# A nanobody against a helix-turn-helix protein

The surface covered by this nanobody (VHH) joined two stretches of helix and loop on a helix-turn-helix domain-containing protein from Alphaproteobacteria. One was rich in acidic and small residues, and the other displayed an aromatic ring among polar neighbours.

Target sequence: MDGAVARAVKLINDGALDAESVVSLAMRLGISSRHLARLFERYVGATPRQLAKTLRVQRAKRLLDAGGRTMTDIAFQAGFGSLRRFNAAFAEFYGRAPSSLRAKKNRG

Starting nanobody: QVQLQESGGGLVQAGGSLRLSCAASGTTDIITRMGWYRQAPGKERELVAGISRGGSTMYADSVKSRFTISRDNAKNTVYLQMNSLKPEDTAVYYCAATLVGRPGVLYWGQGTQVTVSS

This is the structural model for those sequences.
Amino acid sequence: MDGAVARAVKLINDGALDAESVVSLAMRLGISSRHLARLFERYVGATPRQLAKTLRVQRAKRLLDAGGRTMTDIAFQAGFGSLRRFNAAFAEFYGRAPSSLRAKKNRG
Amino acid sequence: QVQLQESGGGLVQAGGSLRLSCAASGTTDIITRMGWYRQAPGKERELVAGISRGGSTMYADSVKSRFTISRDNAKNTVYLQMNSLKPEDTAVYYCAATLVGRPGVLYWGQGTQVTVSS
Repeated sequence: MDGAVARAVKLINDGALDAESVVSLAMRLGISSRHLARLFERYVGATPRQLAKTLRVQRAKRLLDAGGRTMTDIAFQAGFGSLRRFNAAFAEFYGRAPSSLRAKKNRG
Repeated sequence: QVQLQESGGGLVQAGGSLRLSCAASGTTDIITRMGWYRQAPGKERELVAGISRGGSTMYADSVKSRFTISRDNAKNTVYLQMNSLKPEDTAVYYCAATLVGRPGVLYWGQGTQVTVSS
């Protein structure tokens, strides 16, 4: 059981949920999506989708900090399906829009 | 390592259309997103359009409603239908992709020239 959670976290960290559903991921692990959700609640404290979203936001932050990209480019490279989803997730995690952080870096 | 092969570029008069294709090969990894960037002389490379494996799209403001991105996941191929072309669309167009296992890393094609004459 602990092995299934560890493998799921590794696969999500590698971008599996950018390519497939939670149901599909659970099937690869040999368990139901409901069981995977229970394991994540118990051992991770977040859903598989919440973990994937956190990782996408962290990738986007690194790209934003590096500079030289439009917001649409950052969203695309970080793994978001739309600019709106990127903006919403970023604001949820960092408390401000990505453009507000960009504006500080771009004043130079 | 994944290889991206573009085709379909060329010379076209303003108002015309072109369809770009990009086929991915050389990998067993799932390709999560595919897209098109372009670079005009003296300008930075910019994202034109992107599409996820599930079909969600995004577009640069300058090409909205004129360009349509699509993909065939079975063939690992992405397409860009470019309508109502303008001279400012003249650029080298590059295919780009991301893979499972390397999130946040872009892989690039060699580029195909699109020239729109007035």

All structures and binding outcomes were computed rather than measured. Numbering is sequential along each chain, not an antibody scheme.

At the start, the binder's framework residues Tyr37 and Leu47 and its CDR2 residue Met58 lay against the target's Thr72 to Ser82 region, while CDR3 reached target Asp14, Arg59 and Gln77. Each design added substitutions to the running best, initially this nanobody.

## Around target Phe76 and Asp14

As far as binding the target went, p.Gly35Asn + p.Thr57Met was predicted to be highly detrimental. Binder Gly35 in CDR1 had only grazed target Phe76, as Thr57 in CDR2 had target Gly81. The variant could not be placed reliably, so crowding by either larger side chain was only a possibility.

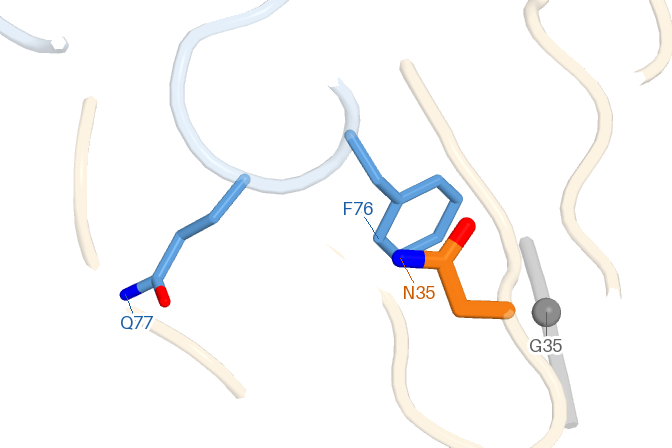
The p.Gly35Asn substitution laid onto the earlier pose near target Phe76 and Gln77, with the old side chain gray, the new one orange and target residues blue. Dashes in these pictures mark polar contacts in a single prediction; the text goes by what most predictions agree on, which may be fewer bonds.

The p.Val100Thr + p.Pro103Ser variant versus the running best: the variant was predicted to bind more weakly. In CDR3, Thr100 remained as loosely engaged as valine. Ser103 hydrogen-bonded to the target Asp14 backbone but gave up proline's packing on Asp14 and Arg59. Binder Gly104 also lost its hydrogen bond to target Gln77, and Leu106 left Phe76, suggesting that proline's rigidity had helped shape the loop.

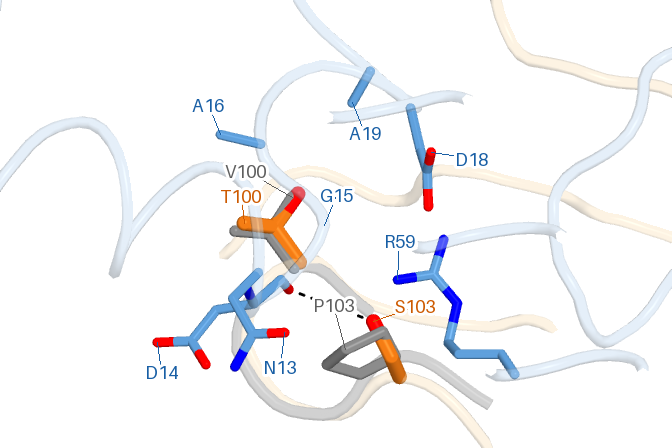
The p.Val100Thr + p.Pro103Ser substitutions near target Asp14, Gly15, Ala19 and Arg59.

The pair p.Arg53Tyr + p.Leu106Ile seemed to hurt predicted binding. Tyr53 in CDR2 rested on target Ala19 as arginine had, while Ile106 in CDR3 kept target Gln77 but lost Phe76. Binder Thr32 left target Ala19, and the Gly104 hydrogen bond disappeared. Isoleucine's branching near the backbone may have disturbed CDR3.

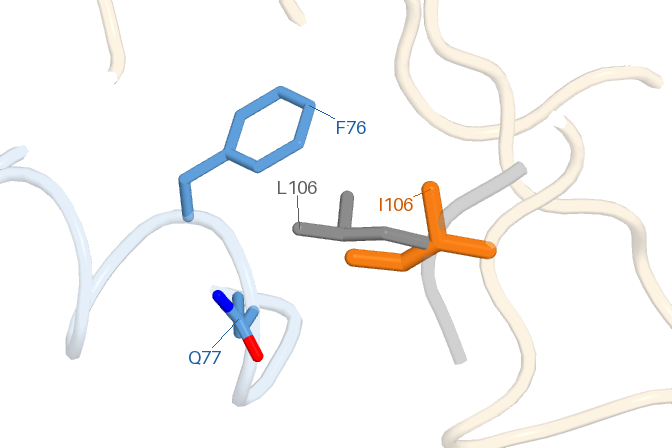
The p.Leu106Ile substitution beside target Phe76 and Gln77.

With p.Arg33Ala + p.Met34Tyr, predicted binding improved, and this design became the running best. In CDR1, Ala33 still packed on target Phe76, without arginine's hydrogen bond to that residue's backbone or its contact with Gly79. Tyr34, like methionine, scarcely met Phe76, and binder Leu106 lost its packing there. These contacts did not explain the gain, although a small side chain at 33 may have fitted more easily.

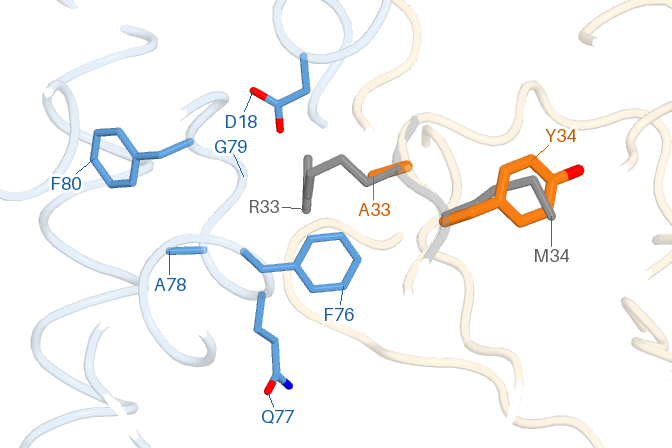
The p.Arg33Ala + p.Met34Tyr substitutions near target Phe76, Gln77 and Gly79.

If p.Thr98Ile + p.Val100Phe was made, the binder was expected to bind better, so both CDR3 substitutions were carried forward. Thr98 had made no lasting contact, whereas Ile98 packed on target Phe76 and Gln77. Phe100 turned valine's glancing contact into packing on target Leu11, Asp14, Gly15 and Ala16. A flat ring suits the exposed backbone around glycine and alanine, and the added nonpolar burial probably outweighed binder Thr32 leaving target Asp18.

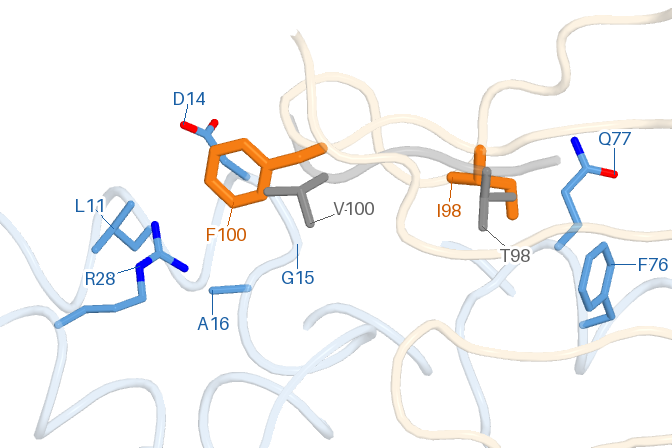
The p.Thr98Ile + p.Val100Phe substitutions with target Leu11, Asp14, Gly15, Ala16, Phe76 and Gln77.

## Facing target Phe76, Gly81 and Ala19

For binding, p.Gly50Ser + p.Arg53Leu was predicted to be strongly detrimental. In CDR2, Ser50 packed on target Phe76, which glycine had only skimmed, and Leu53 kept the Ala19 contact. Binder Thr32 and Met58 gained target Asp18 and Leu83 respectively, but Phe100 lost Asp14. Serine may have nudged the binder out of position, or arginine's charge may have been missed near the acidic stretch.

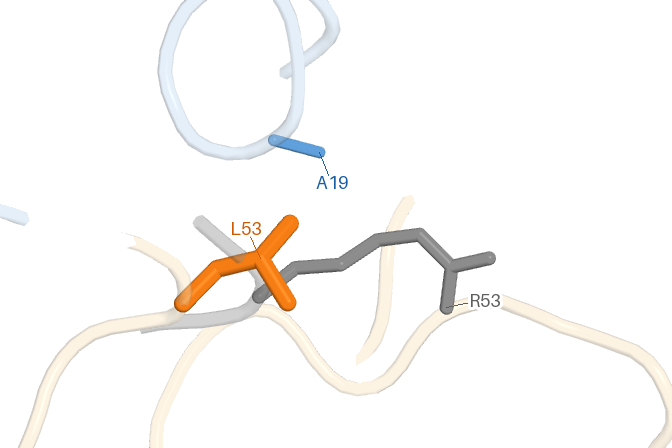
The p.Arg53Leu substitution beside target Ala19.

Set against the running best, the p.Gly35Glu + p.Tyr59Phe variant was predicted to bind far more weakly. Binder Tyr59 in CDR2 had only brushed target Thr72. No dependable pose emerged, but a glutamate squeezed beside target Phe76, near acidic Asp73, seemed likelier to be disruptive than a lost hydroxyl.

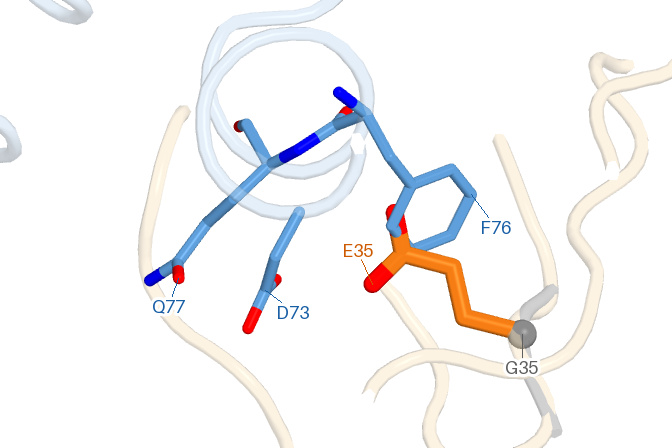
The p.Gly35Glu substitution laid onto the earlier pose near target Asp73, Phe76 and Gln77.

The combination p.Gly35Asn + p.Thr57Leu appeared to hurt modelled binding badly. Light contacts with target Phe76 and Gly81 again gave way to an uncertain pose. The recurrence pointed toward Asn35, though binder position 57 had also changed both times.

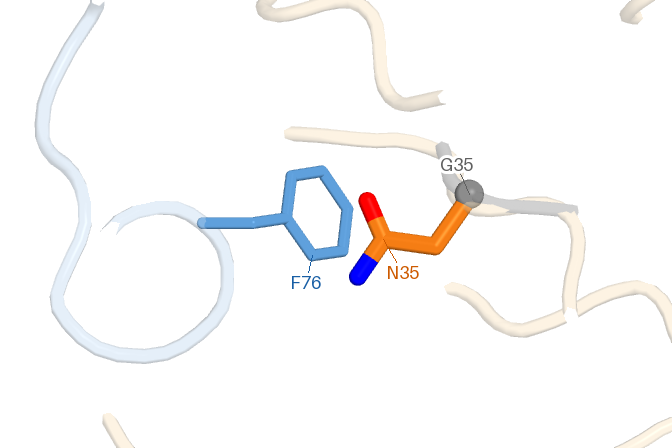
The p.Gly35Asn substitution laid onto the earlier pose beside target Phe76.

With p.Gly54Asn + p.Ser56Thr, predicted binding held about steady, and the running best stayed unchanged. CDR2 position 54 made no lasting contact with either residue, and Thr56 packed on target Gly81 as serine had. This edge apparently had room for modest changes.

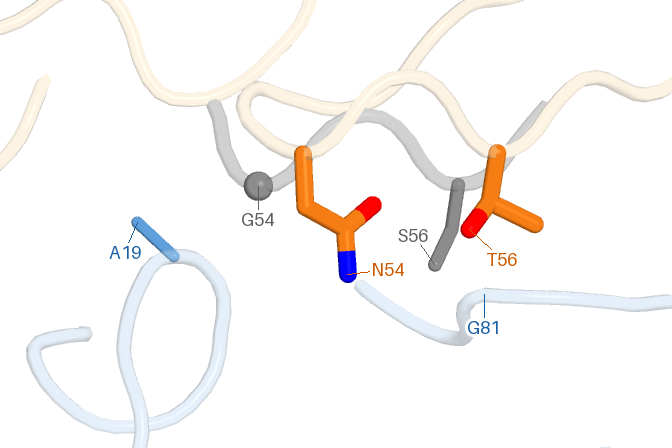
The p.Gly54Asn + p.Ser56Thr substitutions near target Ala19 and Gly81.

If p.Gly50Glu + p.Gly104His was made, the binder was expected to bind much worse. Binder Gly50 had sat lightly against target Phe76, and Gly104 had hydrogen-bonded through its backbone to Gln77. Either glycine may have allowed a close approach that a bulky residue blocked, but no trustworthy pose was available to tell.

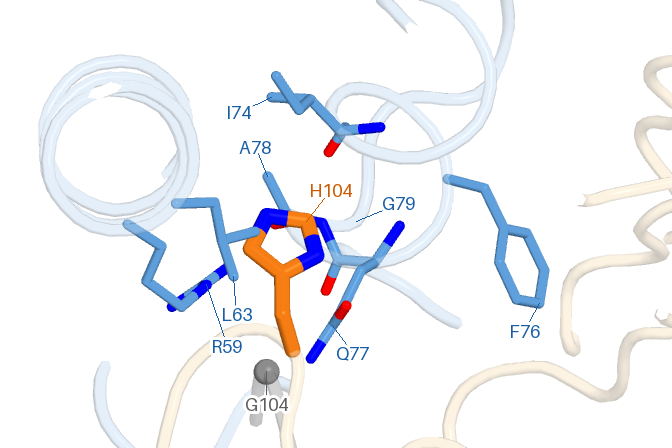
The p.Gly104His substitution laid onto the earlier pose near target Arg59, Phe76 and Gln77.

## The target's Asp14 to Glu20 stretch and neighbouring Phe76

In terms of predicted binding, p.Phe100Arg + p.Gly101Arg was very detrimental. Binder Arg100 packed on target Gly15, Ala16 and Ala19 and formed a salt bridge with Glu20, but lost Leu11 and Asp14 and approached the like-charged Arg28. Arg101 lost glycine's backbone hydrogen bond with target Asp14. Charge pairing apparently could not replace the close fit.

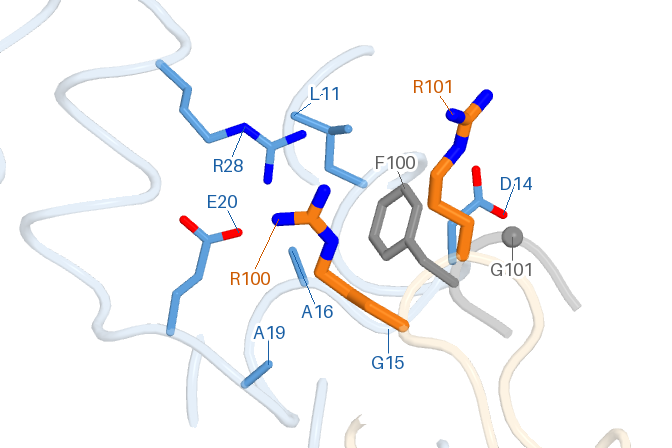
The p.Phe100Arg + p.Gly101Arg substitutions near target Leu11, Asp14, Glu20 and Arg28.

The p.Tyr34Met + p.Gly35Leu variant versus the running best: the variant was predicted to bind much more weakly, with no reliable pose. Both CDR1 positions had only skirted target Phe76. Since Met34 had been compatible with the starting complex, suspicion fell on Leu35. Polar, acidic and nonpolar replacements there had all fared poorly, suggesting a lack of space.

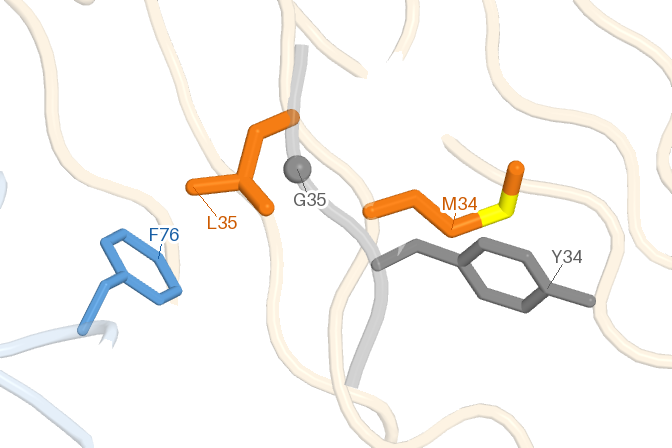
The p.Tyr34Met + p.Gly35Leu substitutions laid onto the earlier pose beside target Phe76.

The pair p.Thr32Arg + p.Leu106Phe seemed to hurt predicted binding severely. Arg32 in CDR1 exchanged target Ala19 for packing on Gly15 and Asp18, a salt bridge with Asp18 and a hydrogen bond to the Gln77 backbone, but came near positive Arg59. Phe106 lost leucine's hold on target Gln77. Despite new contacts from binder Tyr37, Met58 and Phe100, both Phe100 and Pro103 left target Asp14, and Pro103 left Arg59. That loosening of CDR3 plausibly dominated.

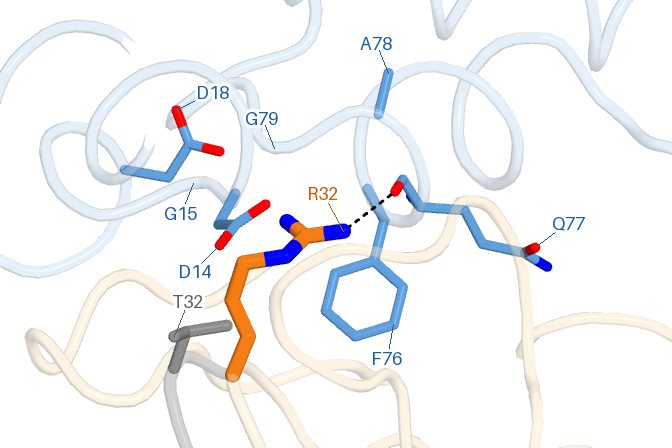
The p.Thr32Arg substitution near target Gly15, Asp18 and Gln77.

With p.Thr32Ile + p.Gly101Ser, predicted binding weakened sharply. Ile32 packed on target Ala19 like threonine, and binder Tyr37 gained a hydrogen bond to Gln77. However, Ser101 lost the backbone hydrogen bond with target Asp14, and Phe100 lost its packing there. Even a small side chain at 101 may have disrupted a turn that suited glycine.

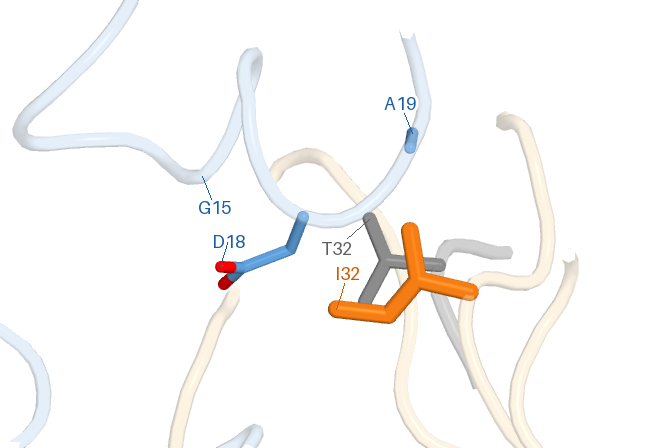
The p.Thr32Ile substitution near target Gly15, Asp18 and Ala19.

## The rim and CDR3

If p.Asp29Ser + p.Ser52Asn was made, the binder was expected to bind better, and this design became the running best. CDR1 position 29 had no lasting contact before or after, and Asn52 in CDR2 added only a faint touch on target Gly81. The contacts explained little, though shedding negative charge might have helped against the acidic stretch.

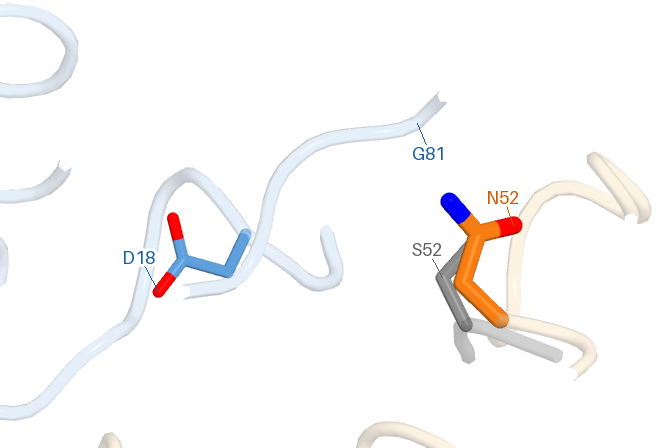
The p.Ser52Asn substitution near target Asp18 and Gly81.

As far as binding went, p.Ile98Thr + p.Phe100Leu was predicted to be detrimental. Thr98 gave up target Phe76 and Gln77, and Leu100 kept Gly15 and Ala16 but lost Leu11 and Asp14. Binder Tyr37 gained packing on Phe76, apparently too little to compensate. This supported the value of Ile98 and Phe100 together without separating their contributions.

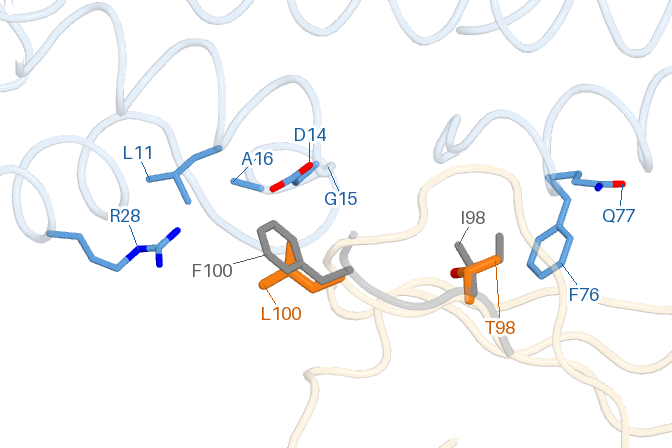
The p.Ile98Thr + p.Phe100Leu substitutions with target Leu11, Asp14, Gly15, Ala16, Phe76 and Gln77.

## The whole interface

The best design overall carried p.Asp29Ser + p.Arg33Ala + p.Met34Tyr + p.Ser52Asn + p.Thr98Ile + p.Val100Phe. It had a confidently modelled interface and was predicted to bind far better than the starting nanobody.

Final sequence: QVQLQESGGGLVQAGGSLRLSCAASGTTSIITAYGWYRQAPGKERELVAGINRGGSTMYADSVKSRFTISRDNAKNTVYLQMNSLKPEDTAVYYCAAILFGRPGVLYWGQGTQVTVSS

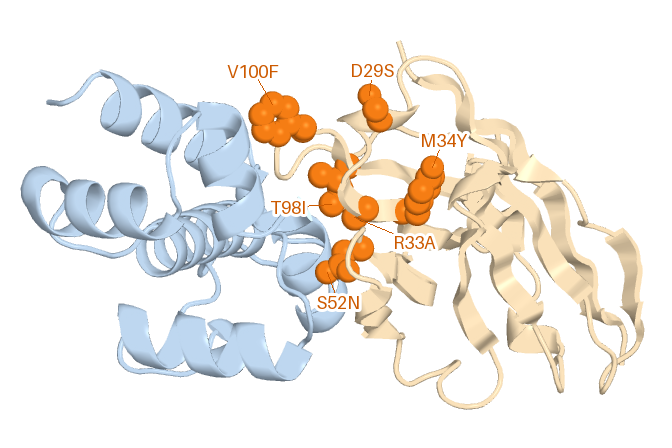
The final complex, with the target pale blue, the binder pale orange and side chains that differ from the start as orange spheres.

The predictions favored nonpolar cover for target Phe76, supplied by binder Ala33, Leu47, Met58 and Ile98, with Tyr37 hydrogen-bonding to nearby Asp73. They also favored an aromatic ring at binder position 100, across target Leu11 and Asp14 to Ala16. In the rest of CDR3, they favored Gly101 and Gly104 for backbone hydrogen bonds to target Asp14 and Gln77, Pro103 against Asp14 and Arg59, and Leu106 against Gln77.

They disfavored side chains at binder glycines 35, 50, 101 and 104, replacing Arg53, and arginines at 32 or 100, whose salt bridges came with nearby like charges and lost packing. Because substitutions always came in pairs, these preferences remained inferences.